Reading a nanobody interface one replacement at a time

The starting design is a 117-residue nanobody that sits across a helix and a long loop of its target, the archaeal tRNA(Phe) 7-((3-amino-3-carboxypropyl)-4-demethylwyosine(37)-N(4))-methyltransferase. All structures and changes in binding described here come from computation, not measurement.

Target sequence: MSFLNEKKQFLAKPDKSSAGETDKAILPLIKAINLLENYYTTSSCAGRIILIKEKGKKQKAAFLFRSHETVNFNKIKNALENTVKKTNETIYFKHEPAILHVSCSSIVKAQELVNVARECGWKKSGIIASKNKMIVELVSVEQLATPVAINSKIIITETYLKILVSEANNKLLLTRKKIKRLENLIKNK

Starting nanobody: QVQLQESGGGLVQPGGSLRLSCAASGSIEGPLAMGWYRQAPGKQREPVAISFSEGFTDYAEPVKGRFTISRDNAQNKVYLQMNSLKPEDTAVYYCWLWERSEYDDSWGQGTQVTVSS

The two are predicted to dock like this:
Amino acid sequence: MSFLNEKKQFLAKPDKSSAGETDKAILPLIKAINLLENYYTTSSCAGRIILIKEKGKKQKAAFLFRSHETVNFNKIKNALENTVKKTNETIYFKHEPAILHVSCSSIVKAQELVNVARECGWKKSGIIASKNKMIVELVSVEQLATPVAINSKIIITETYLKILVSEANNKLLLTRKKIKRLENLIKNK
Amino acid sequence: QVQLQESGGGLVQPGGSLRLSCAASGSIEGPLAMGWYRQAPGKQREPVAISFSEGFTDYAEPVKGRFTISRDNAQNKVYLQMNSLKPEDTAVYYCWLWERSEYDDSWGQGTQVTVSS
């Protein structure tokens, strides 16, 4: 099957990434990439701020709070206080970067996309393969992760949590700038 | 930190063959991809052949059918068999690898391949 036919079949499927719980901030970039004949997006995340319980053995991680938008300190404080009593597992506060997977028609086209993305600050981007398909993984790199509660006790001060929230919001805003920058560069091609 | 050392370049007549070798050493944590790029005078560095950890391989269109990439994961070596060489293949050939945990690609210093009568 040709790359163009695979692309047509994949894009004809309903796009679940745009369902109301998904990353509206990355939708314009996704559309811009999909207009290019040698590429189509297969998965996306625009970055997020999360409060997450470290999974025990053989358990899925459990989100205690998740936002694709900047967050209010009091929301995070309340979420942490409401959940810390319910588990002795480690609770982490995180910002996770934007990640985008793009199917490409050849290693030459894959490298071209990686080069463009790295120019726009997506520094951990590279060429991978998945199920015998040429995939580029684009990563915007902004990360923050630290434990905030252990054994049902919050282990950080309120002042430190304020700093963490502020830093996470700044990283999310930088992630959005990198998404926009890449979108603009893709559209000018 | 990964160190890549190429060998096997040289001067060869059109239609001839060369085999490039690359040995990777240092702290290697399971590269997602290994392969070869090339840079001709006045041009940008471009991918030639890539072998992915899942066994998938791909080639730039101008070299398909003439070049074959192979990989020895136990020794962290990658090879490029270049057959039916053309003057257009003249370039510095770079060994390359990619690990997801790294900020940047890892590159060798390059080996010159010259195809000329």

Residues are numbered sequentially along each chain, not by an antibody scheme. The binder's framework residue Y37 hydrogen-bonds to target Q111, while its P47 rests against target I107, V108 and Q111, all helical. CDR2 and CDR3 cover the target loop from K124 to M134, and CDR3 also reaches target R118 and E137. Each variant is compared with the reference, the best design so far, which is initially the starting design.

Does I50F improve or worsen binding? Binder I50, in CDR2, lies against target I107. Prediction: it worsens it greatly. The variant cannot be placed reliably on the target, so its contacts are unknown. A rigid ring may be too bulky for a space that suits isoleucine.

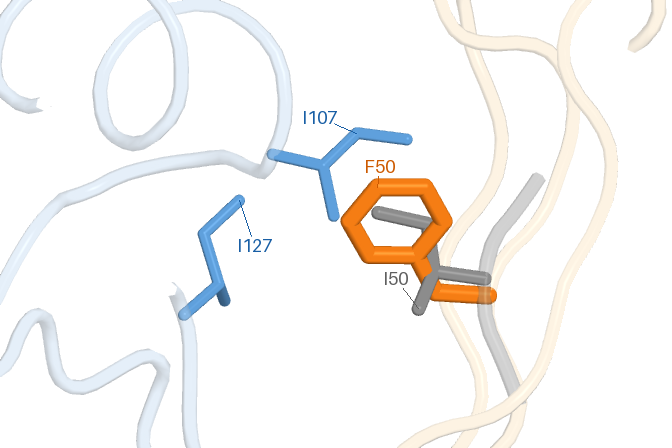
I50F near target I107 and I127, with the old side chain gray, the new one orange and target residues blue. These views use one predicted model apiece and draw its polar contacts as dashes; the discussion ignores those that don't recur across predictions.

Does Y59M improve binding? Binder Y59, in CDR2, only grazes target I107. Prediction: no, it makes binding far worse. No dependable binding arrangement emerges. So slight a contact does not explain the loss, though tyrosine may support the nanobody's own structure.

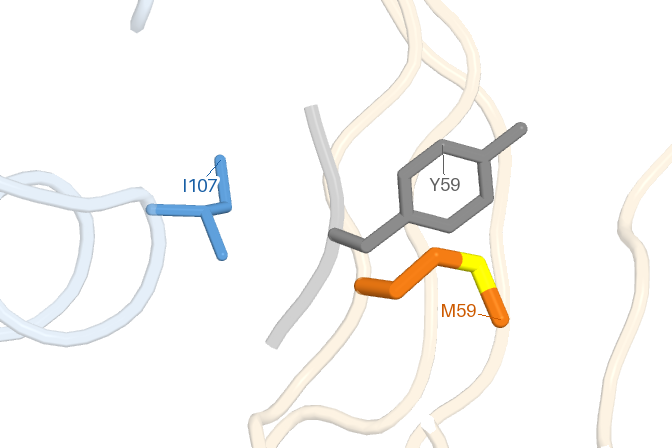
Y59M beside target I107.

Is the interaction likely to be reinforced by A33I? Binder A33, in CDR1, just brushes target I127. Prediction: no, it is likely left about as is. The isoleucine leans on target I128 and binder F52 gains target I107, but binder F56 loses target A129. These changes may cancel out, and the replacement is not kept.

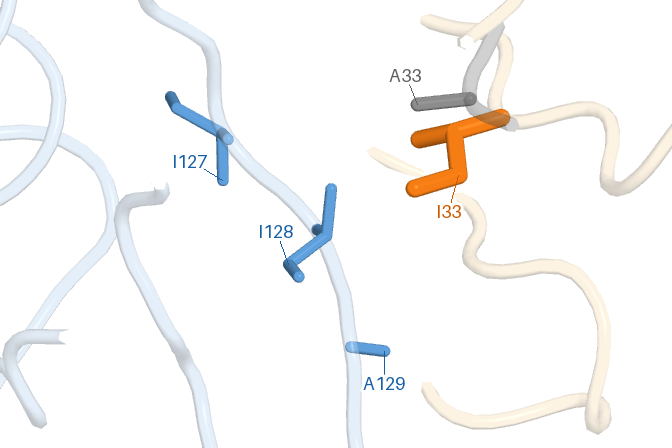
A33I with target I127, I128 and A129.

Does R100S undermine what the reference does well? Binder R100, in CDR3, forms a salt bridge with E137 on a target strand. Prediction: yes, severely. The variant's position is uncertain. Serine has neither the charge nor the reach of arginine, which probably matters here.

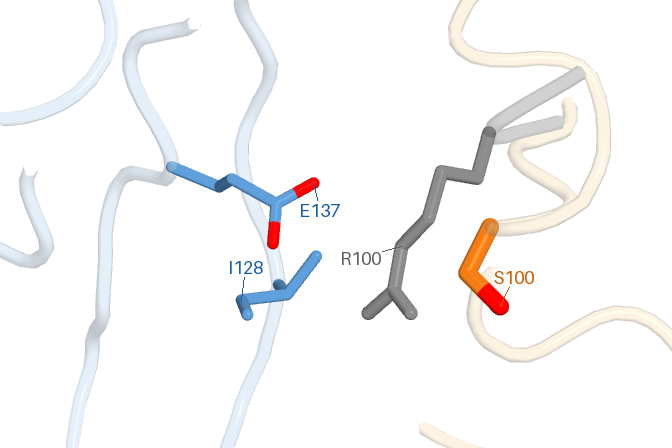
R100S with target I128 and E137.

Is E54K better or worse for binding? Binder E54, in CDR2, hydrogen-bonds to the backbone of target K131. Prediction: much worse. The model finds no convincing placement. Lysine cannot accept a hydrogen bond as glutamate does, and its positive charge may be unwelcome near target K131 and K133.

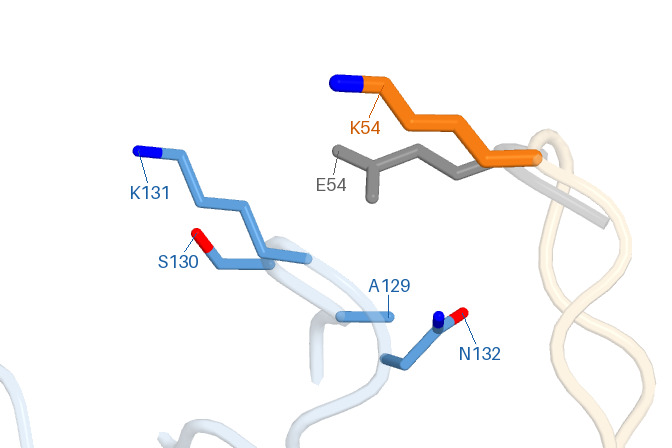
E54K beside the target loop from A129 to N132.

Does W98L improve binding? Binder W98, in CDR3, lies over target S125 and G126. Prediction: no, binding is far weaker. How this variant would sit is unclear. Leucine is shorter than tryptophan and cannot donate a side-chain hydrogen bond, so it may serve this stretch of exposed backbone poorly.

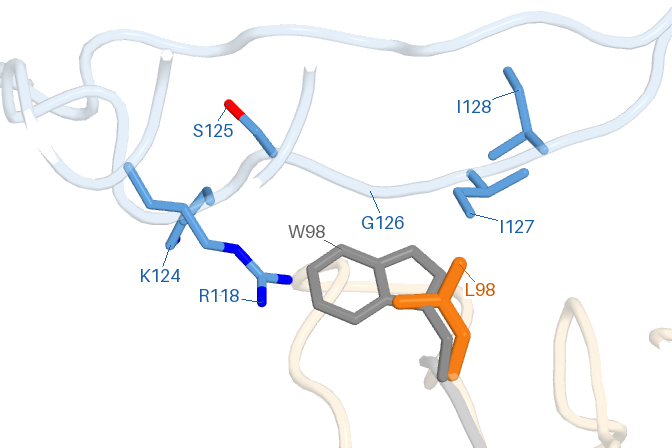
W98L laid onto the reference's pose, with target R118 and K124 to I128.

Is R100F likely to reinforce the interaction? It replaces the binder arginine paired with target E137. Prediction: no, it likely undermines it badly. There is no reliable picture of the complex. Since both a small polar residue and a large aromatic one fare poorly, the position probably needs arginine's charge or hydrogen bonding more than bulk.

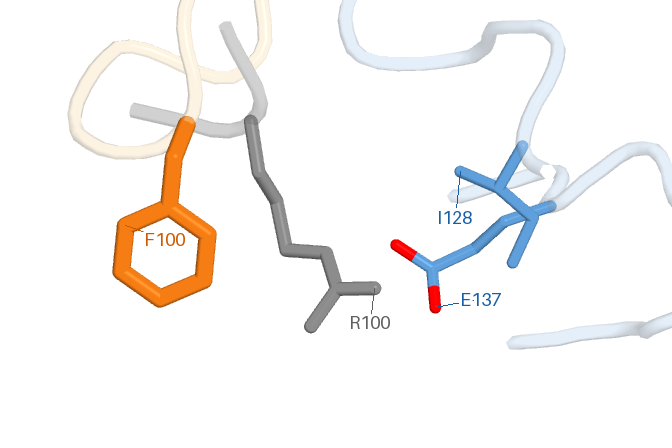
R100F with target I128 and E137.

Does F52L undermine the reference's hold? Binder F52, in CDR2, nestles among target I127, I128, A129 and M134. Prediction: yes, by a wide margin. The variant finds no well-defined seat. Leucine is still hydrophobic, but probably cannot cover this patch as a broad ring does.

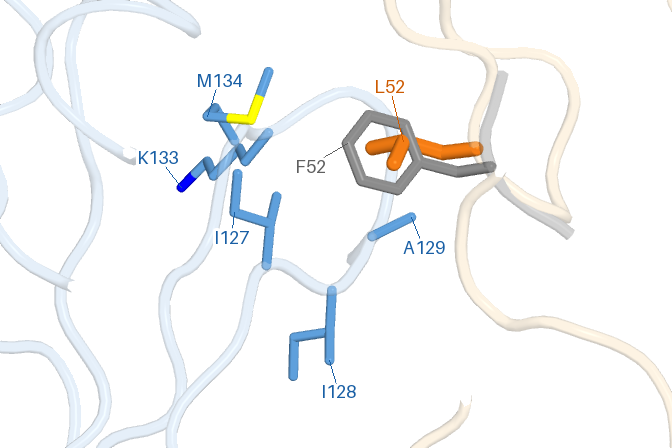
F52L among target I127, I128, A129, K133 and M134.

Does F56H help or hurt binding? Binder F56, in CDR2, rests on target A129, N132 and M134. Prediction: it hurts it greatly. The new contacts cannot be established. Histidine keeps a ring but adds polarity, which may be a poor match for the nonpolar side chains of A129 and M134.

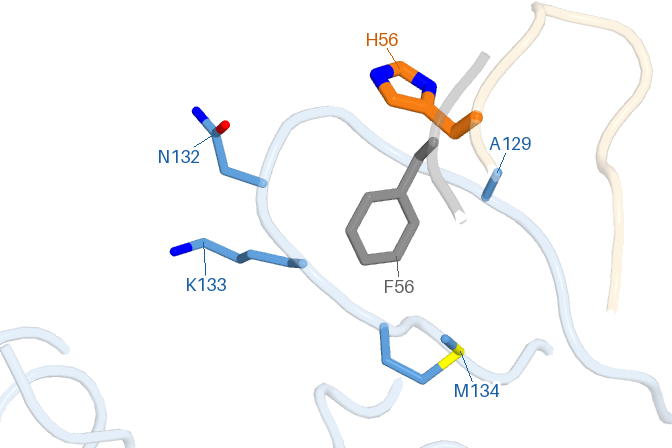
F56H with target A129, N132, K133 and M134.

Does D58F improve binding? Binder D58, in CDR2, hydrogen-bonds to the backbone of target I107 and touches both I107 and M134. Prediction: no, it makes binding much worse. No trustworthy arrangement appears. Despite the hydrophobic neighbors, the backbone hydrogen bond seems important, and a ring may also crowd the site.

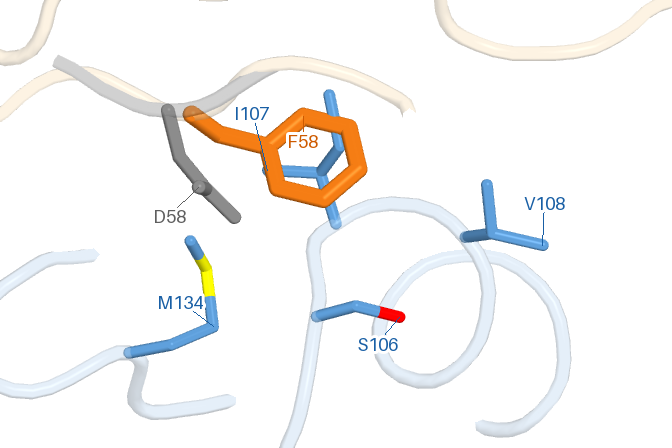
D58F laid onto the reference's pose, with target S106, I107, V108 and M134.

Is the interaction likely to be strengthened by D105L? Binder D105, in CDR3, forms a salt bridge with R118 on the target helix. Prediction: no, it is likely weakened severely. The binder's placement becomes doubtful. Leucine cannot pair with arginine, and losing that pairing is the likeliest cause.

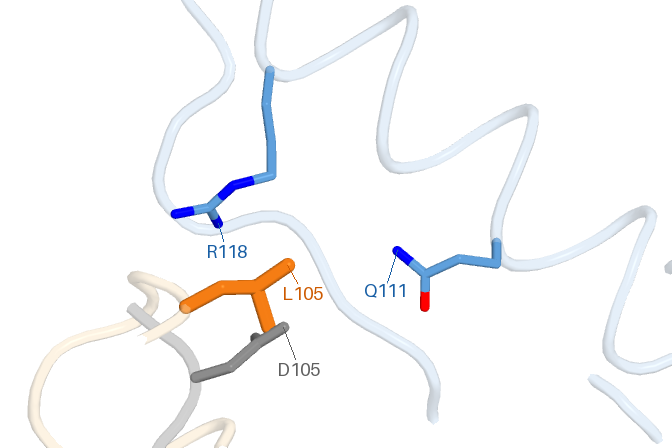
D105L with target Q111 and R118.

Does F56L undermine what the reference does well? The binder's phenylalanine here meets target A129, N132 and M134. Prediction: no, it builds on it and binds better. Leucine keeps A129 and N132 and touches K133 in place of M134. Taken with the histidine result, this suggests that nonpolar character matters more here than a ring. The variant becomes the reference.

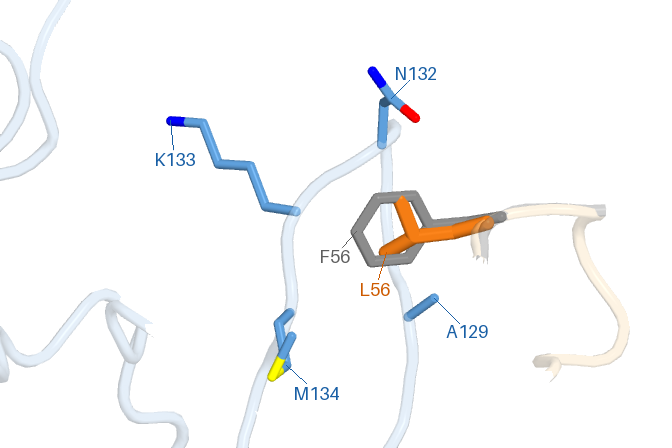
F56L with target A129, N132, K133 and M134.

Does L32S improve or worsen binding? Binder L32, in CDR1, makes only glancing contact with target I128. Prediction: it improves it. Serine has no consistent contact with the target, so direct contacts do not explain the gain. Removing a little-used hydrophobic group might let CDR1 settle differently. The reference now carries L32S+F56L.

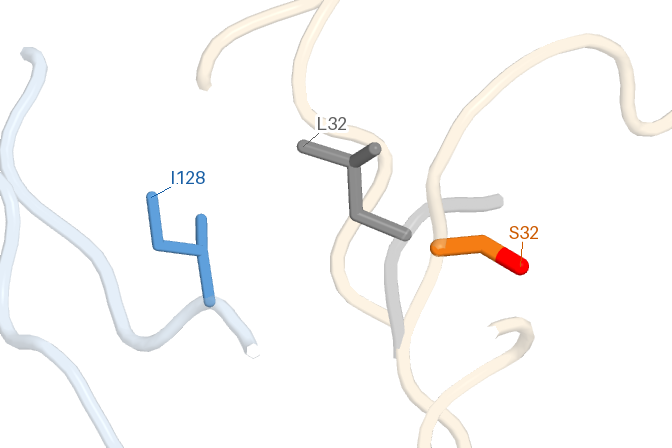
L32S near target I128.

Does F52Q improve binding? In the current reference, binder F52 lies against target I127, I128 and A129. Prediction: no, binding is far worse. The variant cannot be positioned with confidence. Glutamine is polar and, like leucine, lacks a ring, which supports the idea that this patch favors a broad hydrophobic face.

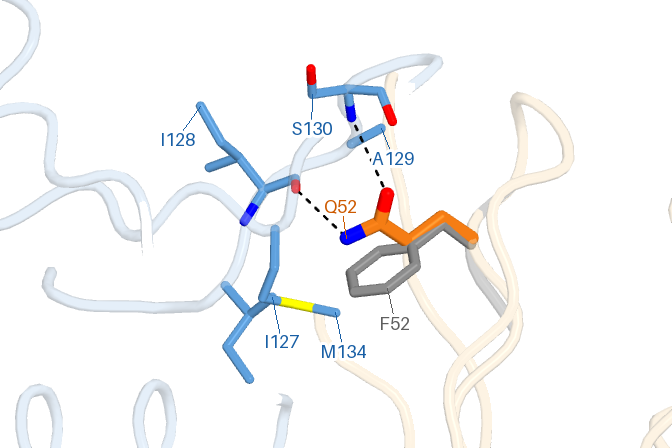
F52Q with target I127 to S130 and M134.

Is L56K likely to reinforce the interaction? Binder L56 now touches target A129, N132, K133 and M134. Prediction: no, it likely undermines it heavily. Lysine only skims target S130 and K131, although binder F52 picks up target M134. The snug nonpolar contact is gone, and the target's nearby lysines may repel the new charge. L56 stays.

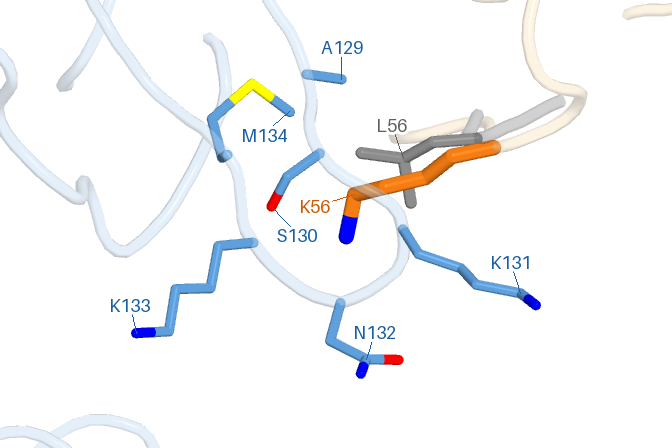
L56K beside the target loop from A129 to M134.

Does W98R undermine the reference's hold? Binder W98 still covers target S125 and G126. Prediction: no, it improves on it. Arginine hydrogen-bonds to the backbone of target K124 and keeps contact with G126, though it comes near the like charge of target R118. Elsewhere, binder I50 gains target I127, binder F52 gains I107 and M134, and binder L56 loses A129. The hydrogen bond and added packing probably outweigh the repulsion. Like tryptophan and unlike leucine, arginine is long with a flat end that can donate hydrogen bonds. The reference becomes L32S+F56L+W98R.

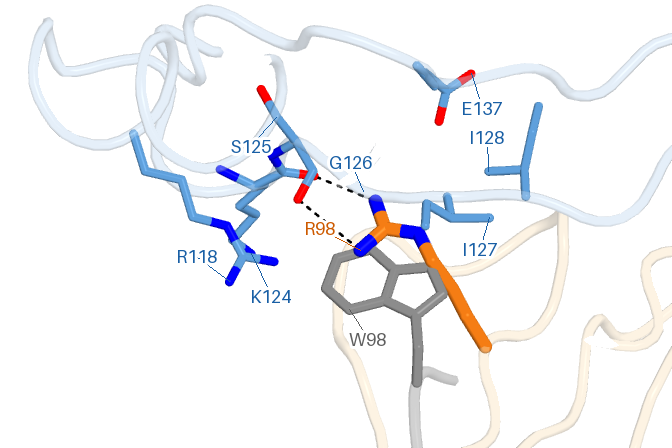
W98R with target R118, K124 to I128, and E137.

Is R98T better or worse for binding? Binder R98 bonds to the backbone of target K124, rests on G126 and lies close to R118. Prediction: far worse. Threonine hydrogen-bonds to the backbone of target I127 instead, and the nanobody shifts. Binder I50 loses target I127, F52 loses I107, and Y103 loses V139. Removing the like charge does not compensate, which suggests that reach matters here, as it seemed to with leucine. R98 stays.

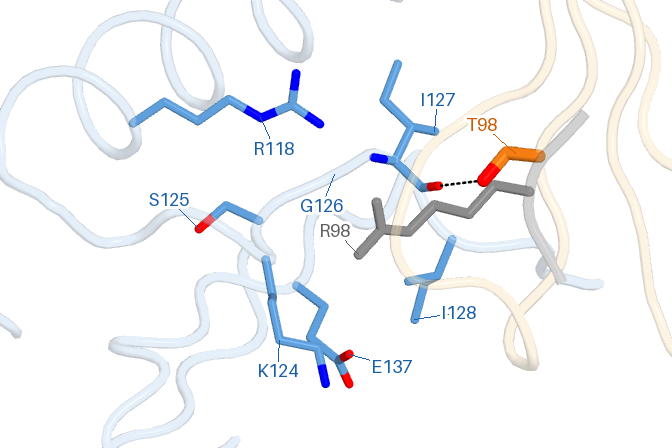
R98T with target R118, K124 to I128, and E137.

The best design overall is L32S+F56L+W98R. It is predicted to bind far better than the starting design, and its interface is modelled with confidence.

Final nanobody: QVQLQESGGGLVQPGGSLRLSCAASGSIEGPSAMGWYRQAPGKQREPVAISFSEGLTDYAEPVKGRFTISRDNAQNKVYLQMNSLKPEDTAVYYCWLRERSEYDDSWGQGTQVTVSS

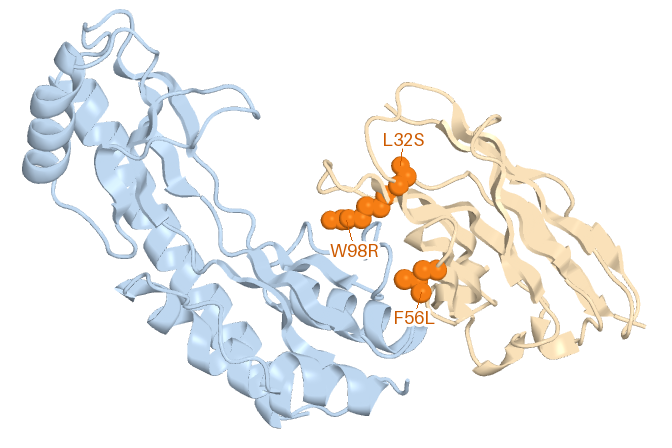
The whole final complex, with the target pale blue, the binder pale orange and the side chains that differ from the start as orange spheres.

For this target, the predictions favor a hydrophobic center surrounded by well-placed polar groups. Binder I50 and F52 cover target I107 and I127, with F52 also reaching M134. Position 50 does better with isoleucine than with a ring, whereas 52 seems to need its ring. At 56, against the target loop from K131 to M134, nonpolar leucine does best. Binder Y37 and P47 hold their places on the helix throughout, but were never varied.

Around that center, the predictions favor D58 for the backbone of target I107, D105 for target R118, and a long hydrogen-bond donor at 98, with arginine the best tried. They also favor keeping R100, although in the final model it bonds to the backbone of target A129 instead of pairing with E137. Binder Y59 is worth keeping and serine is preferred at 32, for reasons the contacts leave open. The changes to avoid are lysine at 54 or 56, histidine at 56, shorter side chains at 98, and hydrophobic replacements for the charged residues at 58, 100 and 105.